A tryptophan set in a loop, next to helices bearing arginines and hydrophobic side chains, marks the site addressed here on the EexN family lipoprotein of Salmonella enterica. The binder is a 71-residue minibinder. All structures and effects described are computed, and none rests on a binding measurement.

Target sequence: MLNNEKNKHYYTHLFFCIGITGCEDKTSVDWYVNHHNEMISKYTKCLLAKSWDDITCQNARSAINLEADKPDVRNGVIEARRQVMNRAMKGGDL

Starting binder sequence: SEEEITREIIRILSPIKSHLIDAIFDLAERIAELEASDEDNGEEIRKLKRKLRIVERMLKDVLKAAREVAQ

Predicted starting complex, target first:
């Protein structure tokens, strides 16, 4: 059996985390839904980097969609977008 | 006076600019989401890109109008 503590603890731990709720990847959709400040911070970085092919950026965007009705999320998105747009206009990007 | 009319026009244009900017981000992000999907979304992507072009043109026109009114 390969679940001995020395050989494949990483695989056993990973499998166990996948099989229960509460195992949190700090870039997963579920994690971002429960951590709005980090979600908005990640979203802002993704806007600046234009990195929408990055799965962690897609996850932050998906979490924003799920939480869009909450005032802190809506206000955070508005502020992130305005900062990015103001930078683009000031820097000559159209 | 002419100056009061100018200020009122710019006051009207400001929220329009804000809404157009928000629409641009909404459309661009939805298009990127669909392009990342494995599903066949070609028709929806084309429709959204057409709307994005329209909104971008509207923002350009609003910005131009604001500059011209202020002269």
């Amino acid at each position: 059996m390969l679940n001995n503590e020395k050989n494949k603890h990483y695989y056993t731990h990973l499998f166990f985390c996948i099989g229960i709720t509460g195992c949190e990847d700090k870039t997963s959709v579920d994690w971002y839904v429960n951590h709005h400040n980090e979600m908005i911070s990640k979203y802002t970085k993704c806007l600046l980097a234009k990195s929408w092919d990055d799965i962690t950026c897609q996850n932050a965007r998906s979490a924003i969609n799920l939480e869009a009705d909450k005032p802190d999320v809506r206000n955070g998105v508005i502020e992130a977008r305005r900062q990015v747009m103001n930078r683009a206009m000031k820097g000559g990007d159209l | 006076s002419e100056e009061e009319i100018t200020r009122e026009i710019i006051r009207i244009l400001s929220p329009i600019k804000s809404h157009l900017i928000d629409a641009i981000f909404d459309l661009a992000e939805r298009i990127a989401e669909l392009e990342a999907s494995d599903e066949d979304n070609g028709e929806e992507i084309r429709k959204l890109k057409r709307k994005l072009r329209i909104v971008e043109r509207m923002l350009k026109d609003v910005l131009k109008a604001a500059r011209e009114v202020a002269q």

At the start, the binder's first helix carries the interface. Its Ile21 rests on target Met85, its Phe25 on target Leu47, Arg81, Val84 and Met85, and its Ala32 on the loop tryptophan, Trp52. Binder Asp26 and Glu29 form salt bridges with target Arg81, and Glu29 also hydrogen-bonds to target Tyr43 and lies against Tyr43, Trp52 and Arg61. Each variant makes substitutions in the incumbent, the best binder so far, and is compared with it.

Changing glutamate 29 to isoleucine is predicted to destabilize the complex. The variant cannot be placed reliably on the target. Isoleucine offers neither a hydrogen bond to target Tyr43 nor a charge for Arg81, which probably explains the loss.

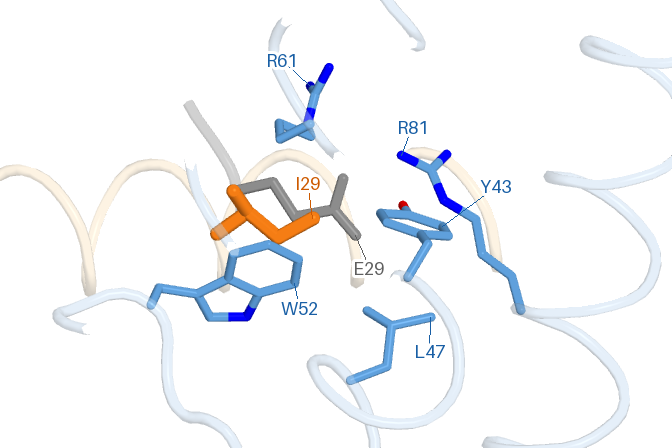
Glutamate 29 to isoleucine near target Tyr43, Trp52, Arg61 and Arg81, with the old side chain gray, the new one orange and target residues blue. Dashes in these pictures mark polar contacts in a single prediction; the text counts only contacts that most of the models share.

For aspartate 22 to glutamine with alanine 36 to arginine, the predicted effect is negative. Binder Asp22 only grazes target Arg74 and Arg81, as Ala36 does target Gln58, and the variant has no dependable binding mode. Both substitutions make the binder more positive near an arginine-rich surface, a plausible but unproven cause.

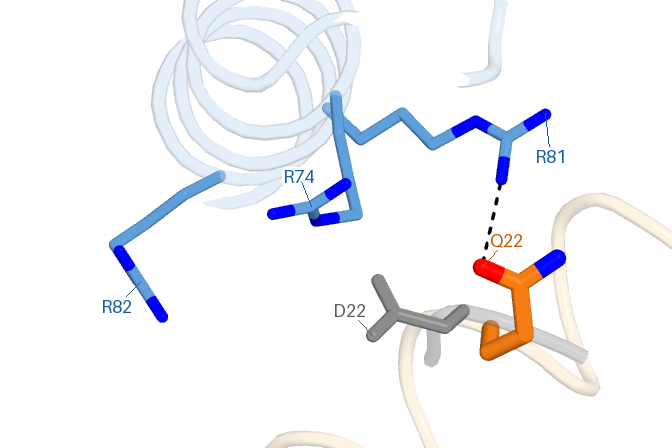
Aspartate 22 to glutamine near target Arg74, Arg81 and Arg82.

Aspartate 26 to glutamate with glutamate 33 to tyrosine is predicted to be tolerated. The longer acid keeps the salt bridge to target Arg81 and also reaches Arg61, while position 33 makes no lasting contact in either form. The added bridge brings no net gain, and the incumbent stays.

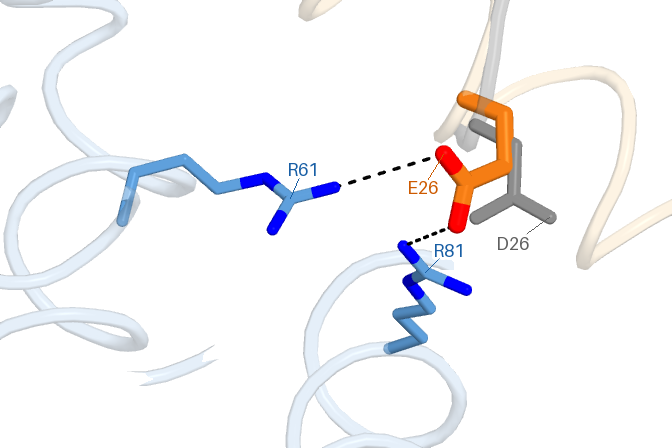
Aspartate 26 to glutamate near target Arg61 and Arg81.

Aspartate 26 to alanine with glutamate 33 to glutamine is predicted to be damaging. The binder's placement becomes uncertain. Losing the salt bridge from position 26 to target Arg81 is a likely contributor, although the charge at 33 disappears too.

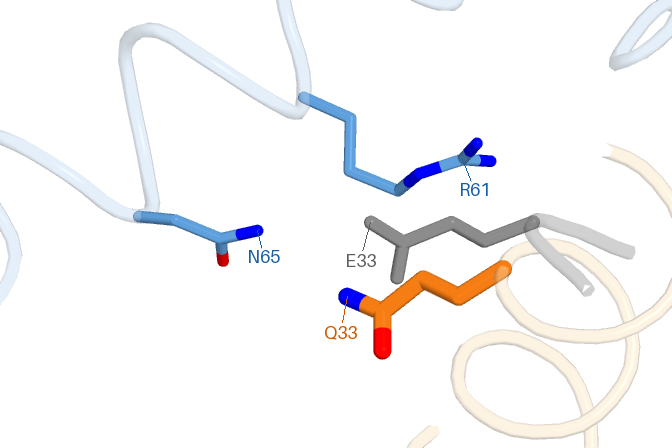
Glutamate 33 to glutamine near target Arg61 and Asn65.

Serine 18 to tyrosine with phenylalanine 25 to tryptophan is predicted to destabilize the complex. No trustworthy arrangement emerges. Binder Ser18 merely brushes target Arg82, whereas Phe25 occupies the patch around target Leu47 and Val84, where a larger ring may not fit. Either substitution could be responsible.

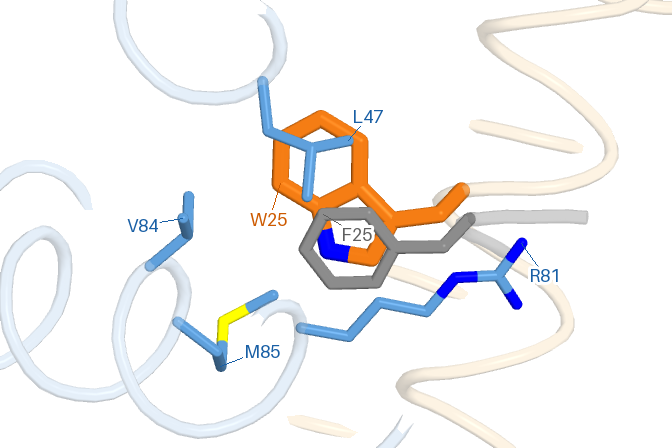
Phenylalanine 25 to tryptophan near target Leu47, Arg81, Val84 and Met85.

The predicted effect of aspartate 26 to histidine with alanine 32 to lysine is negative. Again the docking is unresolved. The pair removes an acid that partners target Arg81 and puts a positive charge by target Trp52, near Lys50; both could be unfavorable.

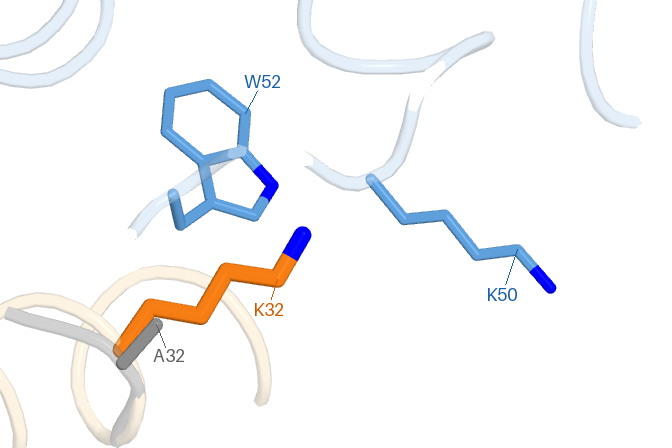
Alanine 32 to lysine, overlaid on the earlier pose, near target Lys50 and Trp52.

Isoleucine 21 to tryptophan with aspartate 38 to glycine is predicted to stabilize the complex. The indole keeps target Met85 and extends to Ala88 and Leu94. Binder Ala36 now meets target Gln58 and binder Leu59 meets target Leu94, while binder Phe25 lets go of Met85. Position 38, in a loop, makes no steady contact, so wider hydrophobic coverage is the likelier explanation, though the substitutions are not separated. Both pass into the new incumbent.

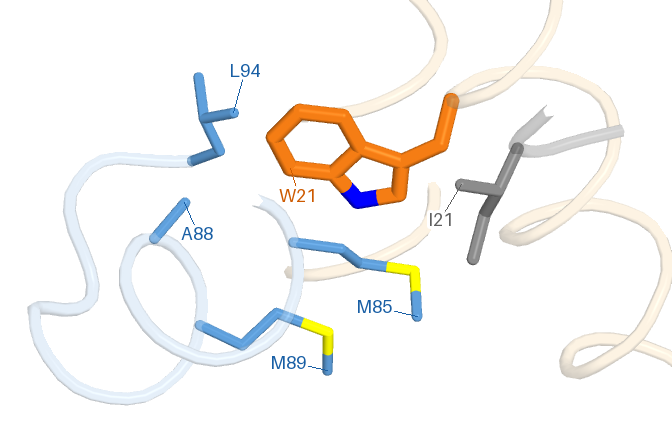
Isoleucine 21 to tryptophan near target Met85, Ala88, Met89 and Leu94.

Leucine 63 to isoleucine, in the second helix, is predicted to be tolerated. The side chain trades target Leu94 for Met89, apparently an even exchange of hydrophobic contact. Leucine is retained.

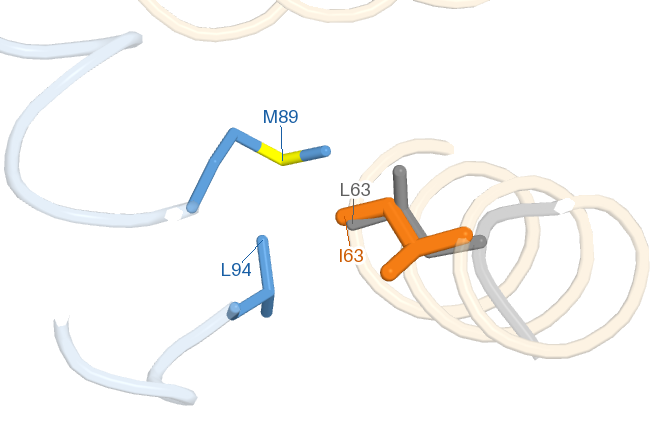
Leucine 63 to isoleucine near target Met89 and Leu94.

Phenylalanine 25 to valine is predicted to be advantageous. Valine keeps target Leu47 and Arg81 but gives up Val84. Binder Trp21 leaves target Ala88, settles against Val84 and Arg81, and hydrogen-bonds to the Arg81 backbone, while binder Ala36 loses target Gln58. The smaller residue seems to make room for the indole, and this variant becomes the incumbent.

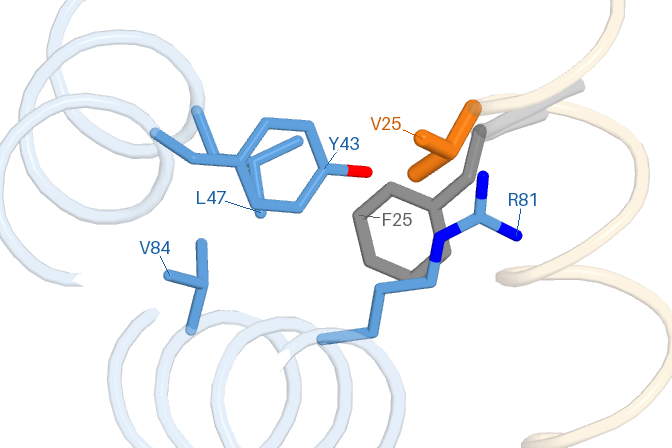
Phenylalanine 25 to valine near target Tyr43, Leu47, Arg81 and Val84.

Glutamate 29 to aspartate is predicted to destabilize the complex severely. The charge is unchanged, yet no reliable pose is found. In this incumbent's geometry, the shorter side chain may fall short of target Tyr43 and Arg81.

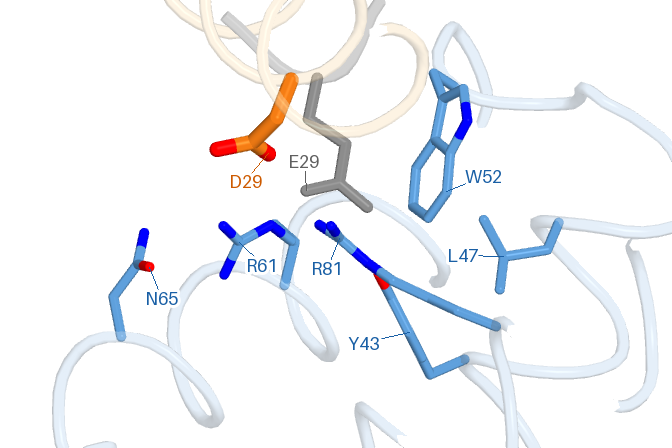
Glutamate 29 to aspartate, overlaid on the earlier pose, near target Tyr43, Trp52, Arg61 and Arg81.

For alanine 32 to methionine with arginine 67 to lysine, the predicted effect is strongly negative. Methionine keeps target Trp52 and adds Gln58 and Arg61, while position 67 loses a marginal contact with target Leu94. These contacts do not account for so large a decline.

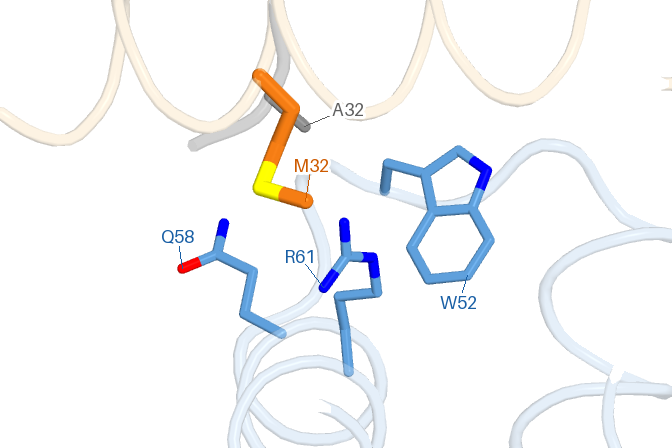
Alanine 32 to methionine near target Trp52, Gln58 and Arg61.

Alanine 32 to methionine alone is predicted to be highly damaging. It makes the same contacts, so the lysine is not needed for the decline. Touching more of the target is evidently not enough; the longer side chain may fit poorly at this docking angle.

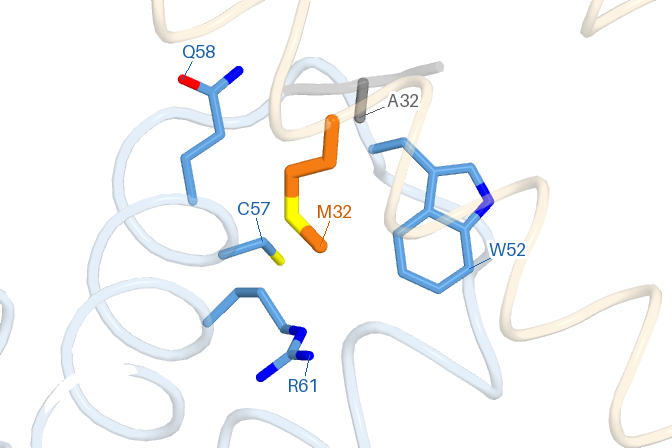
Alanine 32 to methionine near target Trp52, Cys57, Gln58 and Arg61.

Valine 25 to phenylalanine with alanine 32 to methionine is predicted to stabilize the complex. The binder shifts on the target. Its Phe25 covers target Leu47, Arg81, Val84 and Met85, its Met32 lies against target Trp52, Cys57 and Arg61, and its Ala28 and Ile31 also reach Trp52. Binder Trp21 returns to target Ala88 and gives up Arg81, with which binder Asp22 also loses a salt bridge. Methionine alone is unfavorable, and phenylalanine alone would restore a superseded design, so the benefit belongs to the pair, probably through the new pose. Both are carried forward.

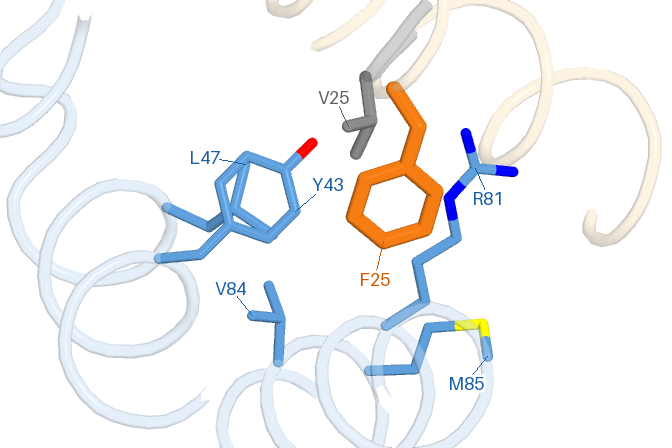
Valine 25 to phenylalanine near target Tyr43, Leu47, Arg81, Val84 and Met85.

Glutamate 29 to tryptophan with glutamate 56 to glutamine is predicted to be very damaging. The model finds no convincing placement. Binder Glu29 now bridges target Arg61 and Arg81 and hydrogen-bonds to Tyr43, while binder Glu56 pairs with target Lys50. Removing both acids and adding a bulky ring probably disrupts this polar network.

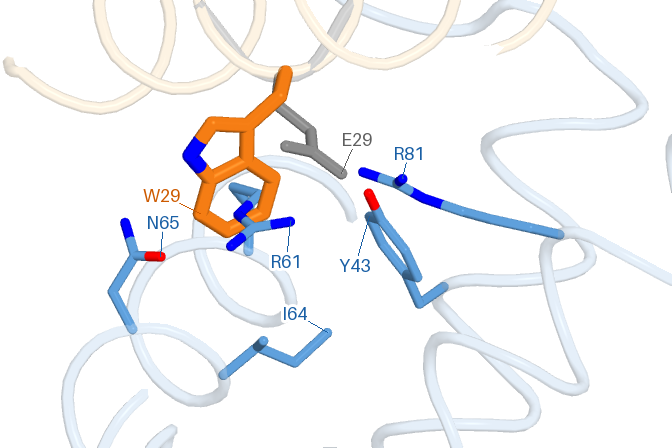
Glutamate 29 to tryptophan, overlaid on the earlier pose, near target Tyr43, Arg61, Asn65 and Arg81.

Alanine 28 to leucine has a strongly negative predicted effect. Alanine touches target Trp52, but leucine holds no steady contact. Binder Met32 also loses target Cys57, and binder Glu33 loses its salt bridge to target Arg61 and its hydrogen bond to Asn65. The extra bulk appears to unseat the helix.

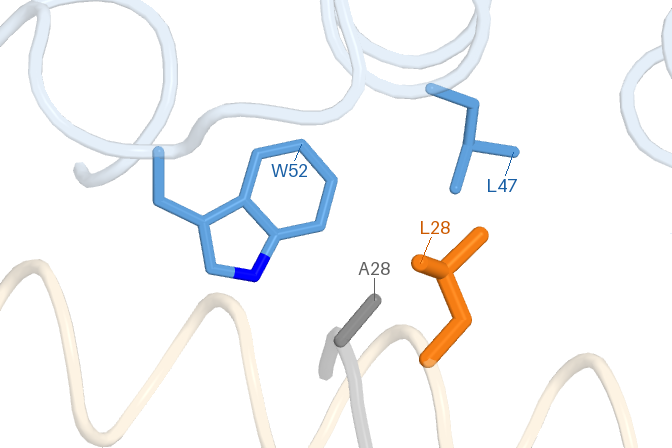
Alanine 28 to leucine near target Leu47 and Trp52.

Glutamate 29 to aspartate with glutamate 33 to aspartate is predicted to be advantageous. Binder Asp29 preserves the bonds to target Tyr43, Arg61 and Arg81, and binder Asp33 those to target Arg61 and Asn65. Packing increases, with Asp29 and Met32 against Tyr43 and Asp33 against Arg61. Target Asp53 loses both a repulsive neighbor, binder Glu35, and a salt-bridge partner, binder Lys49. Shorter acids may suit the shifted pose, which would reconcile this with the earlier result for Asp29, but the substitution at 33 may matter as well. Both are kept.

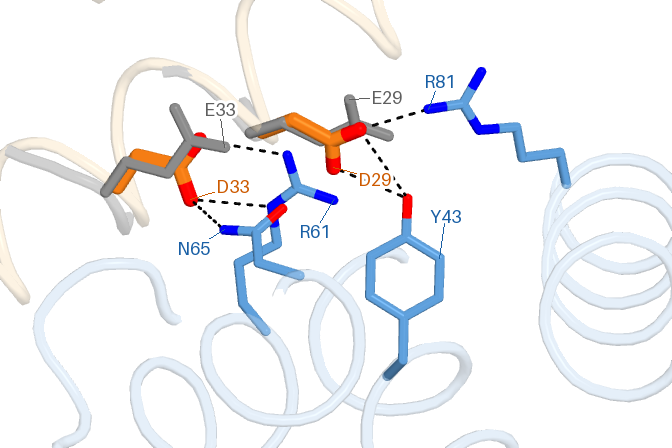
Glutamate 29 to aspartate and glutamate 33 to aspartate near target Tyr43, Arg61, Asn65 and Arg81.

This last variant is the best overall, with a confidently modelled interface predicted to be far more favorable than the starting one. It differs from the start by Trp21, Asp29, Met32, Asp33 and Gly38.

Final binder sequence: SEEEITREIIRILSPIKSHLWDAIFDLADRIMDLEASGEDNGEEIRKLKRKLRIVERMLKDVLKAAREVAQ

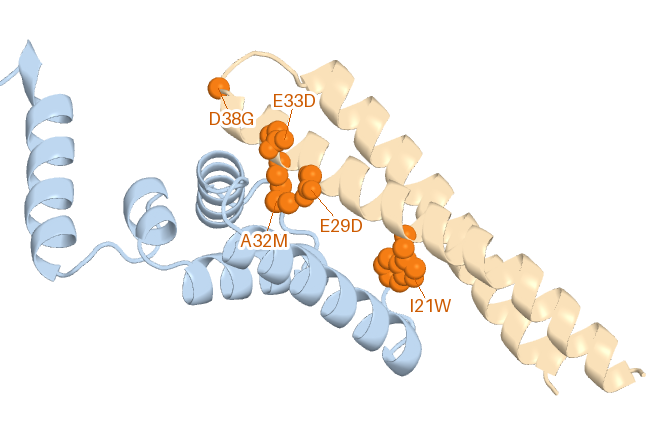
The final complex, with the target pale blue, the binder pale orange and side chains that differ from the start as orange spheres.

The predictions favor a helix that presents acids between hydrophobic anchors. At one end, binder Trp21 and Phe25 cover the target surface formed by Leu47, Val84, Met85, Ala88 and Leu94. At the other, a small Ala28, with Ile31 and Met32, surrounds target Trp52. Between them, binder Asp29 and Asp33 engage the target's Tyr43, Arg61, Asn65 and Arg81. The second helix adds leucines against target Trp52, Met89 and Leu94, and its Glu56 pairs with target Lys50. The predictions disfavor hydrophobic residues at binder position 29, bulk at 28 and, less certainly, loss of the acid at 26. Side-chain sizes are best chosen together: Met32 is favored with Phe25 but not with Val25, and Asp29 is favored only in the shifted pose, accompanied by Asp33.